# Mutational analysis of a nanobody designed against a *Massilia* DUF4936 protein

The target was a DUF4936 family protein from *Massilia*, of which the sequence used may represent a single domain. The site addressed by the nanobody (VHH) was mainly helical, with smaller contributions from loops and a strand.

Target sequence: MFDLYVYYKVRDENADALEMYLRIMQAEVGAATGVYGEIRHRPESKDGLRTWMEIYPGAGEGFEAALKAAVQEAGILPLIEDARHAEVFVEPEPCA

Starting nanobody sequence: QVQLVESGGGLAKPGGSLRLSCVATGTISPIKSMGWYRQAPGKDRELVAEIKFNQPPKYADSVKGRFTISRDDAKNAVYLQMSDLKSEDTAVYYCNIRTYTLTGRTVDRDSYWGQGTRVTVSS

All structures were predicted, and every statement about binding was inferred from them without measurement. Residues are numbered sequentially along each chain, not by an antibody scheme. Each variant was made from, and compared with, the best design up to that point, termed the reference.

In the starting model, the binder's CDR1 rested Pro30 against target Met20, Tyr21 and Ile24, while the backbone of its Ile31 hydrogen-bonded to target Tyr21. CDR2 engaged the same tyrosine and the target segment from Glu73 to Leu79. CDR3 lay over target Arg23, Ile24 and Glu28 and extended to Tyr36.

## CDR3 position 102 and the CDR2 contacts

The binder carrying Ile31Leu/Gln55Glu/Leu102Phe was predicted to be a large regression from the reference. Beforehand, binder Ile31 had made its backbone hydrogen bond to target Tyr21, Gln55 had bonded to the backbone of target Glu73, and Leu102 had lain against target Arg23 and Ile24. The variant could not be placed reliably on the target. A new negative charge near Glu73 or extra bulk near Ile24 may have interfered, but the three mutations could not be separated. The starting design remained the reference.

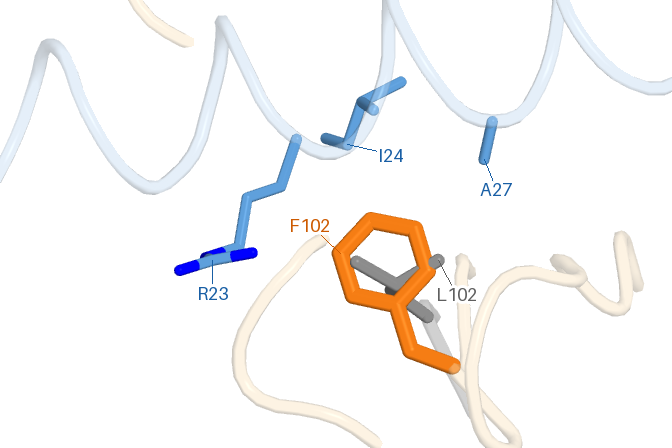
Binder Leu102Phe beside target Arg23, Ile24 and Ala27, with the old side chain in gray, the new one in orange and target residues in blue. The close-ups each come from a single predicted structure, whose polar contacts are dashed; the text counts only contacts that most of the models share.

Following Leu102Val, the complex showed impaired predicted binding. Leucine had touched both Arg23 and Ile24 of the target, whereas valine reached only Ile24. Binder Gln55 gained a hydrogen bond to the backbone of target Gln72, which evidently did not compensate. Since both side chains are nonpolar, the shorter reach of valine was the likely cause, and leucine was retained.

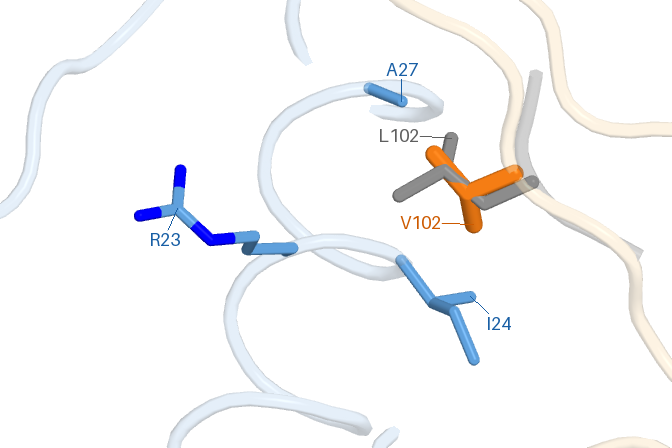
Binder Leu102Val with target Arg23, Ile24 and Ala27.

With Phe53Leu, predicted affinity fell sharply. The binder's phenylalanine in CDR2 had contacted target Tyr21, Gly75 and Leu79, bridging two segments that are distant in sequence. With leucine, no dependable binding mode emerged, and the mutation was discarded. Hydrophobicity alone therefore seemed insufficient, perhaps because a branched side chain cannot reproduce the broad, flat face of a ring.

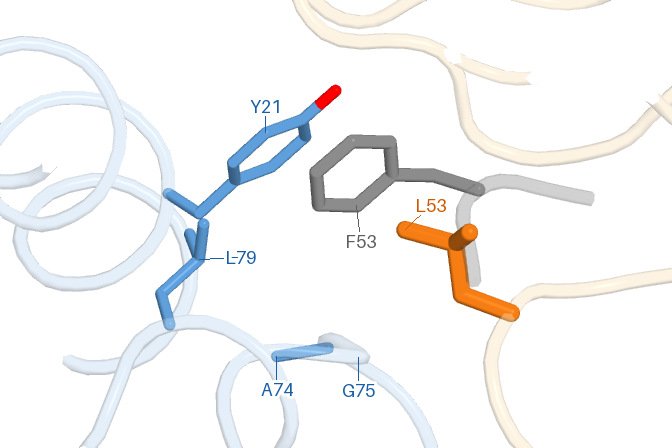
Binder Phe53Leu among target Tyr21, Ala74, Gly75 and Leu79.

The net result of Phe53Gln was poorer predicted binding. Glutamine preserved the contact with target Tyr21 but gave up those with Gly75 and Leu79, which plausibly accounted for the decline. The penalty was milder than for the more hydrophobic leucine, suggesting that shape and reach mattered here. Phenylalanine stayed in place.

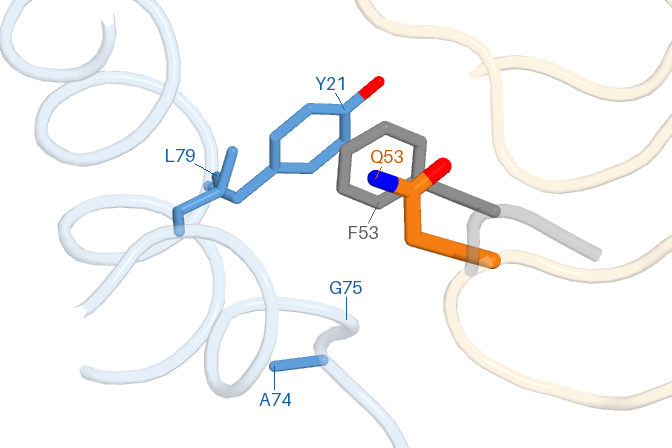
Binder Phe53Gln with target Tyr21, Ala74, Gly75 and Leu79.

Lys52Tyr was, by prediction, a severe setback. The binder's lysine had formed a salt bridge from CDR2 to target Glu73, and the tyrosine variant had no well-defined position on the target. A neutral, rigid ring cannot pair with a carboxylate as a flexible cation does, so lost charge, added bulk or both could have been responsible. The mutation was not kept.

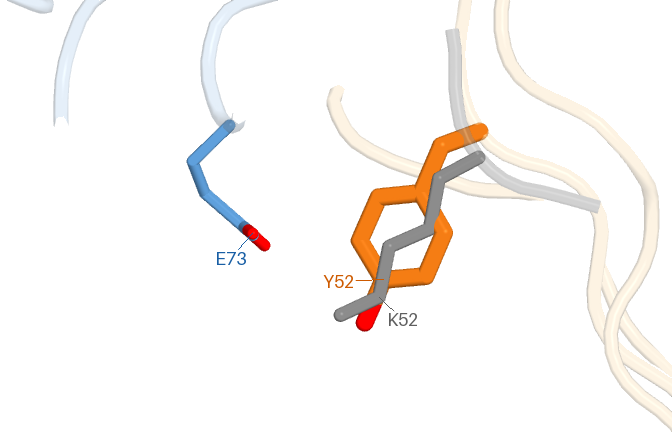
Binder Lys52Tyr next to target Glu73.

Phe53Glu left the modelled binder far behind the reference. The ring's contacts with target Tyr21, Gly75 and Leu79 gave way to an arrangement too uncertain to interpret. Glutamate resembles glutamine in size yet fared worse, which pointed to the cost of burying a charge against this largely nonpolar patch. The reference was still the starting design.

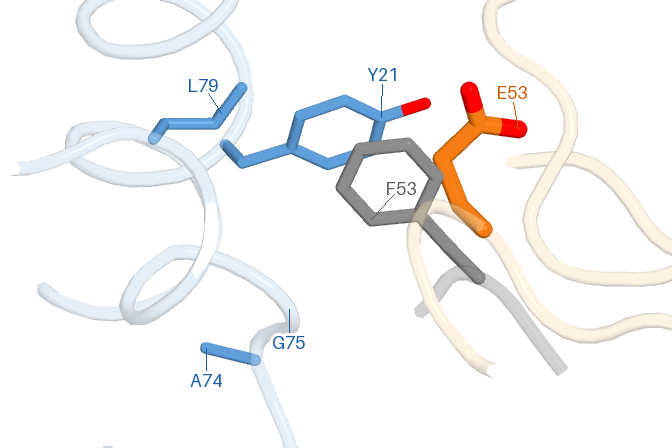
Binder Phe53Glu with target Tyr21, Ala74, Gly75 and Leu79.

## CDR1 position 32 and the CDR3 loop

After Lys32Arg, the complex showed improved predicted binding. Neither residue at this CDR1 position made a persistent contact with the target, although binder Gln55 gained a hydrogen bond to the backbone of target Gln72. That bond had also appeared in the unfavorable Leu102Val variant, so the contacts did not clearly explain the gain. This variant became the reference.

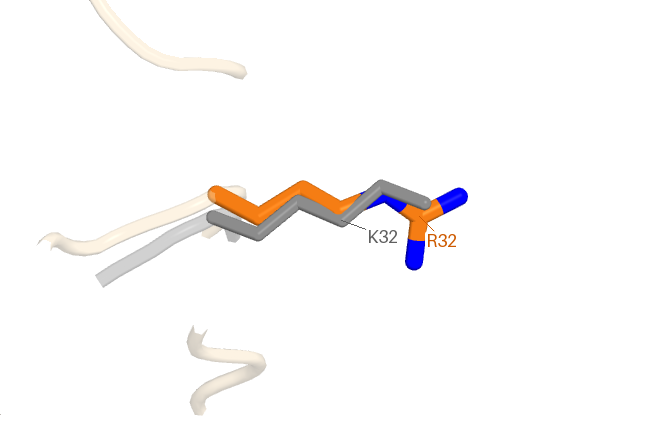
Binder Lys32Arg, with no target residue near enough to be drawn.

Computed affinity dropped steeply with Leu102Glu. The binder's leucine had covered target Arg23 and Ile24, while the glutamate variant yielded no trustworthy complex. Although an acid might be expected to pair with Arg23, the result suggested that this position met mostly nonpolar surface, presumably Ile24 and the aliphatic stem of the arginine. Together with the valine result, it argued for a hydrophobic side chain of sufficient length, and leucine was kept.

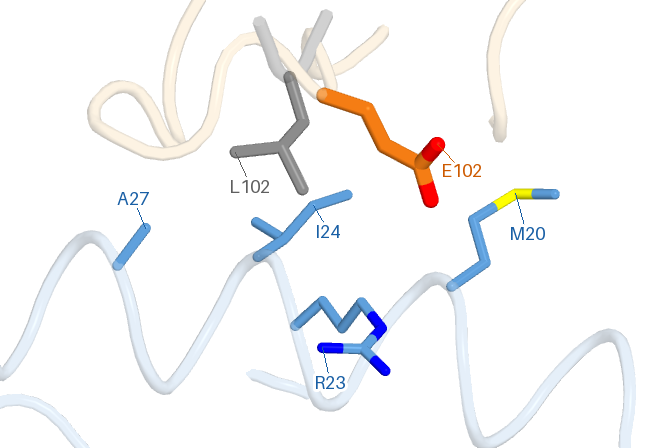
Binder Leu102Glu laid onto the earlier design's pose, with target Met20, Arg23, Ile24 and Ala27.

The overall effect of Val107Ala was improved predicted binding. In CDR3, valine had touched target Ile24 and Glu28, whereas alanine touched only Ile24. Removing nonpolar bulk beside Glu28, the salt-bridge partner of binder Arg109, may have eased crowding or left the carboxylate better solvated. Losing a contact was thus not necessarily a cost. Ala107 joined Arg32 in the reference.

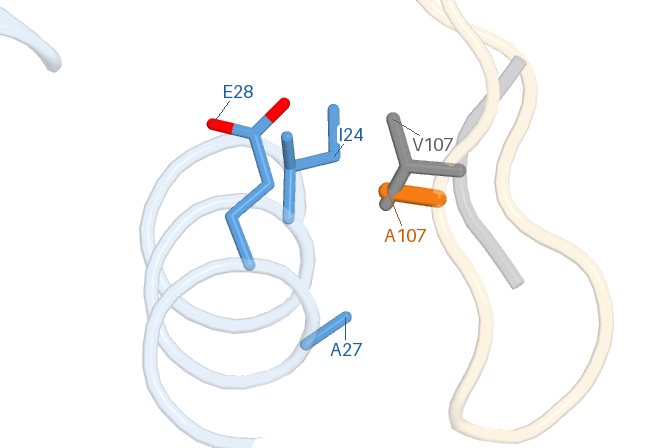
Binder Val107Ala facing target Ile24, Ala27 and Glu28.

Arg105Ser/Ala107Asp/Arg109Ser was expected to be a major setback. In the reference, binder Arg105 leaned on target Tyr36, Ala107 met target Ile24, and Arg109 paired with target Glu28. No reliable placement was found for the variant, which was set aside. Removing two positive charges and adding a negative one probably made the loop a poor match for Glu28, although no single mutation could be blamed.

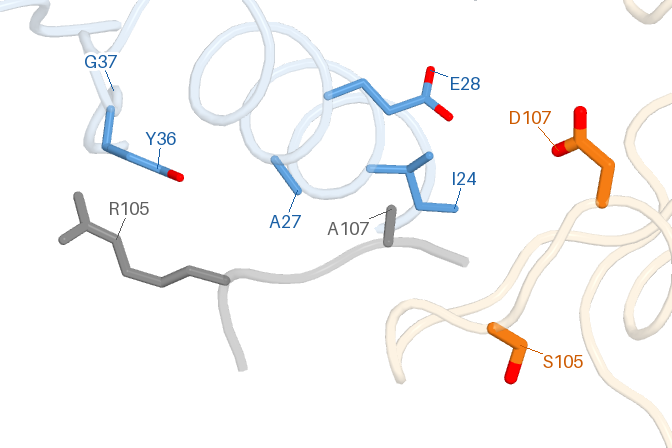
Binder Ala107Asp and Arg105Ser laid onto the earlier design's pose, with target Ile24, Ala27, Glu28, Tyr36 and Gly37.

Leu102Phe/Ala107Phe/Arg109Met marked a large predicted regression from the reference. Binder Leu102 had contacted target Arg23 and Ile24, Ala107 had shared Ile24, and Arg109 had made the salt bridge to target Glu28. The variant's orientation was too uncertain for new contacts to be assigned. Two added rings may have crowded the helix while methionine removed the charge pairing, but these effects were confounded. None of the mutations was carried forward.

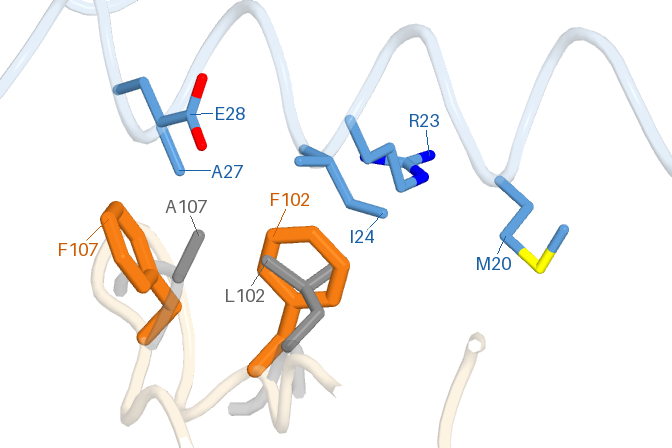
Binder Leu102Phe and Ala107Phe with target Met20, Arg23, Ile24, Ala27 and Glu28.

Following Ser111Asn, predicted binding was essentially unchanged. Neither side chain at this CDR3 position engaged the target consistently, as would suit a tolerant position outside the interface. Binder Arg105 acquired a hydrogen bond to the backbone of target Gly37 without evident benefit, and the reference kept serine.

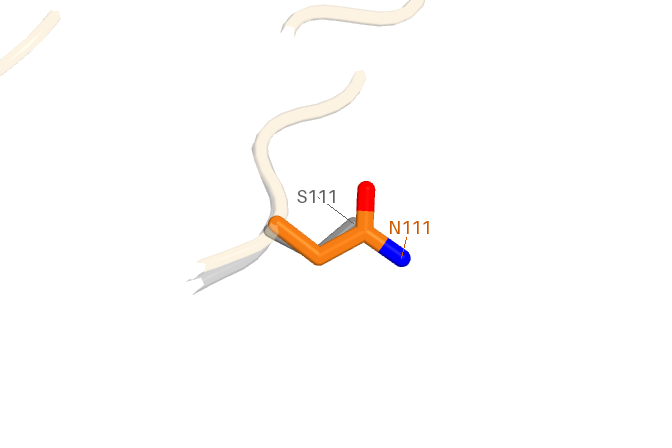
Binder Ser111Asn, with no target residue close enough to be shown.

Arg109Tyr lowered the predicted affinity greatly. Tyrosine still touched target Glu28 and hydrogen-bonded to it, but the original salt bridge was gone. Elsewhere, binder Arg32 formed its own salt bridge with Glu28 and Gln55 settled against target Glu73, while binder Pro30 lost its contacts with target Met20, Tyr21 and Ile24. The binder appeared to have shifted, with the new interactions failing to offset the lost ones. Arg109, which was retained, may therefore have helped to orient the whole interface.

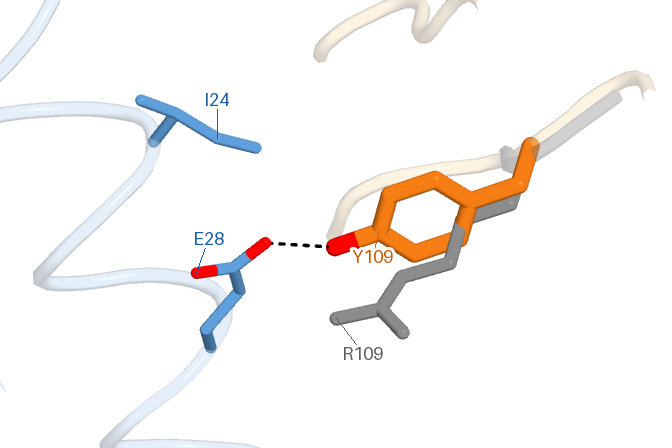
Binder Arg109Tyr with target Ile24 and Glu28, the old binder laid onto the new pose.

## CDR2 and the adjoining CDR1 loop

On balance, Pro56Gly left predicted binding about the same. This CDR2 position made no lasting target contact as either proline or glycine. The exchange should increase backbone freedom considerably, so the neighboring contacts apparently did not depend on the rigidity of proline. The reference was left as it stood.

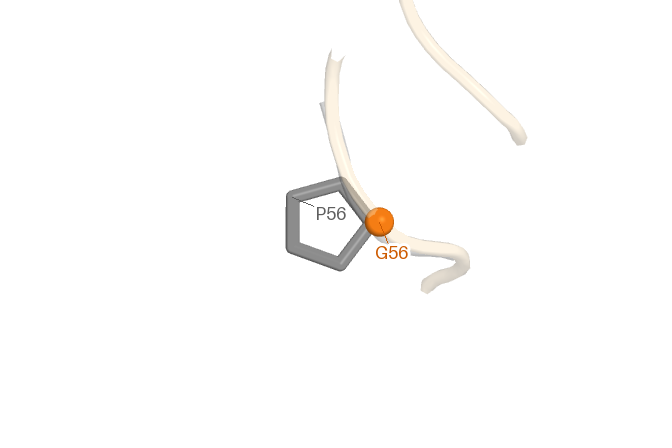
Binder Pro56Gly, with no target residue within drawing distance.

Ile28Leu/Ser29Gly/Phe53Tyr was a predicted improvement. Binder positions 28 and 29 in CDR1 had no stable target contact before or after mutation. Tyr53 kept the contacts of phenylalanine with target Tyr21 and Gly75 but lost that with Leu79. Unlike leucine, glutamine and glutamate, tyrosine preserved the aromatic ring, which may be why it was accommodated. The contacts did not explain the gain, however, and it could not be credited to any one mutation. All three entered the reference.

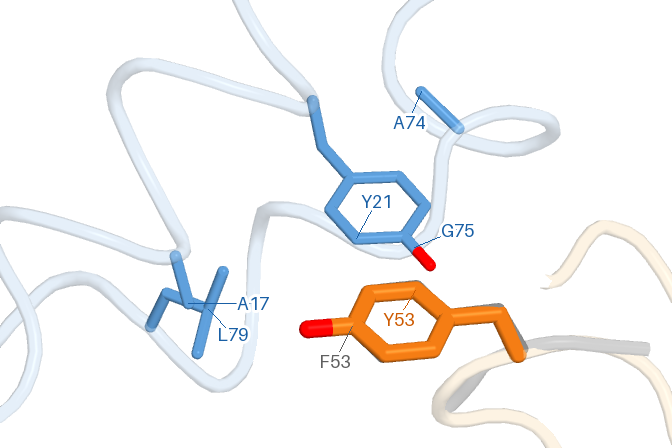
Binder Phe53Tyr among target Ala17, Tyr21, Ala74, Gly75 and Leu79.

With Asn54Glu, the binder was predicted to regress from the reference. Both side chains lay against target Gly75 and Pro78, but only asparagine hydrogen-bonded to the Gly75 backbone. An amide can donate a hydrogen bond to a backbone carbonyl whereas a carboxylate cannot, which offered a likely explanation. Asparagine was retained.

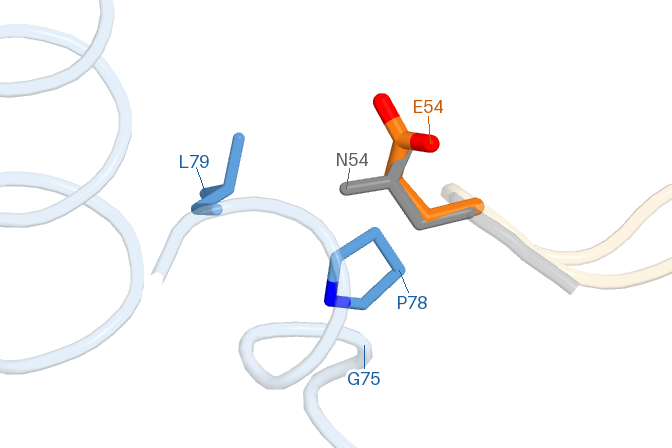
Binder Asn54Glu beside target Gly75, Pro78 and Leu79.

## The interface as a whole

The best design carried Ile28Leu/Ser29Gly/Lys32Arg/Phe53Tyr/Val107Ala. It was predicted to bind far better than the starting nanobody, and its interface was modelled with confidence.

Final nanobody sequence: QVQLVESGGGLAKPGGSLRLSCVATGTLGPIRSMGWYRQAPGKDRELVAEIKYNQPPKYADSVKGRFTISRDDAKNAVYLQMSDLKSEDTAVYYCNIRTYTLTGRTADRDSYWGQGTRVTVSS

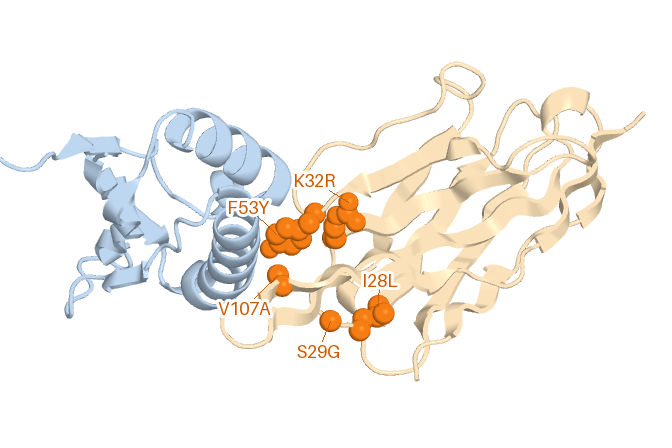
The whole final complex, with the target in pale blue, the binder in pale orange and side chains that differ from the start as orange spheres.

The predictions favored a binder that covered the nonpolar surface around target Tyr21 and Ile24 and offered positive charges to the acids on either side. Binder Pro30, Tyr100, Leu102 and Ala107 converged on Ile24, with Pro30, Tyr100 and the Ile31 backbone also engaging Tyr21, although Pro30 and Tyr100 were never varied. Position 102 was best served by the length and hydrophobicity of leucine, and position 107 by a small side chain. Binder Lys52 and Arg109 supplied the salt bridges to target Glu73 and Glu28, respectively, and arginine was preferred to lysine at position 32 for reasons that remained unclear.

In CDR2, the models favored an aromatic ring at position 53 against target Tyr21 and Gly75, and a hydrogen-bonding amide at position 54 for the Gly75 backbone. Binder Gln55, never mutated alone, bonded to the backbone of target Gln72 and Glu73. The predictions argued against acidic side chains at binder positions 53, 54 and 102, against shortening Leu102 or removing the ring at 53, and against replacing either salt-bridging residue with tyrosine. They also disfavored acidic or bulky residues at position 107, though only on the evidence of combined mutations.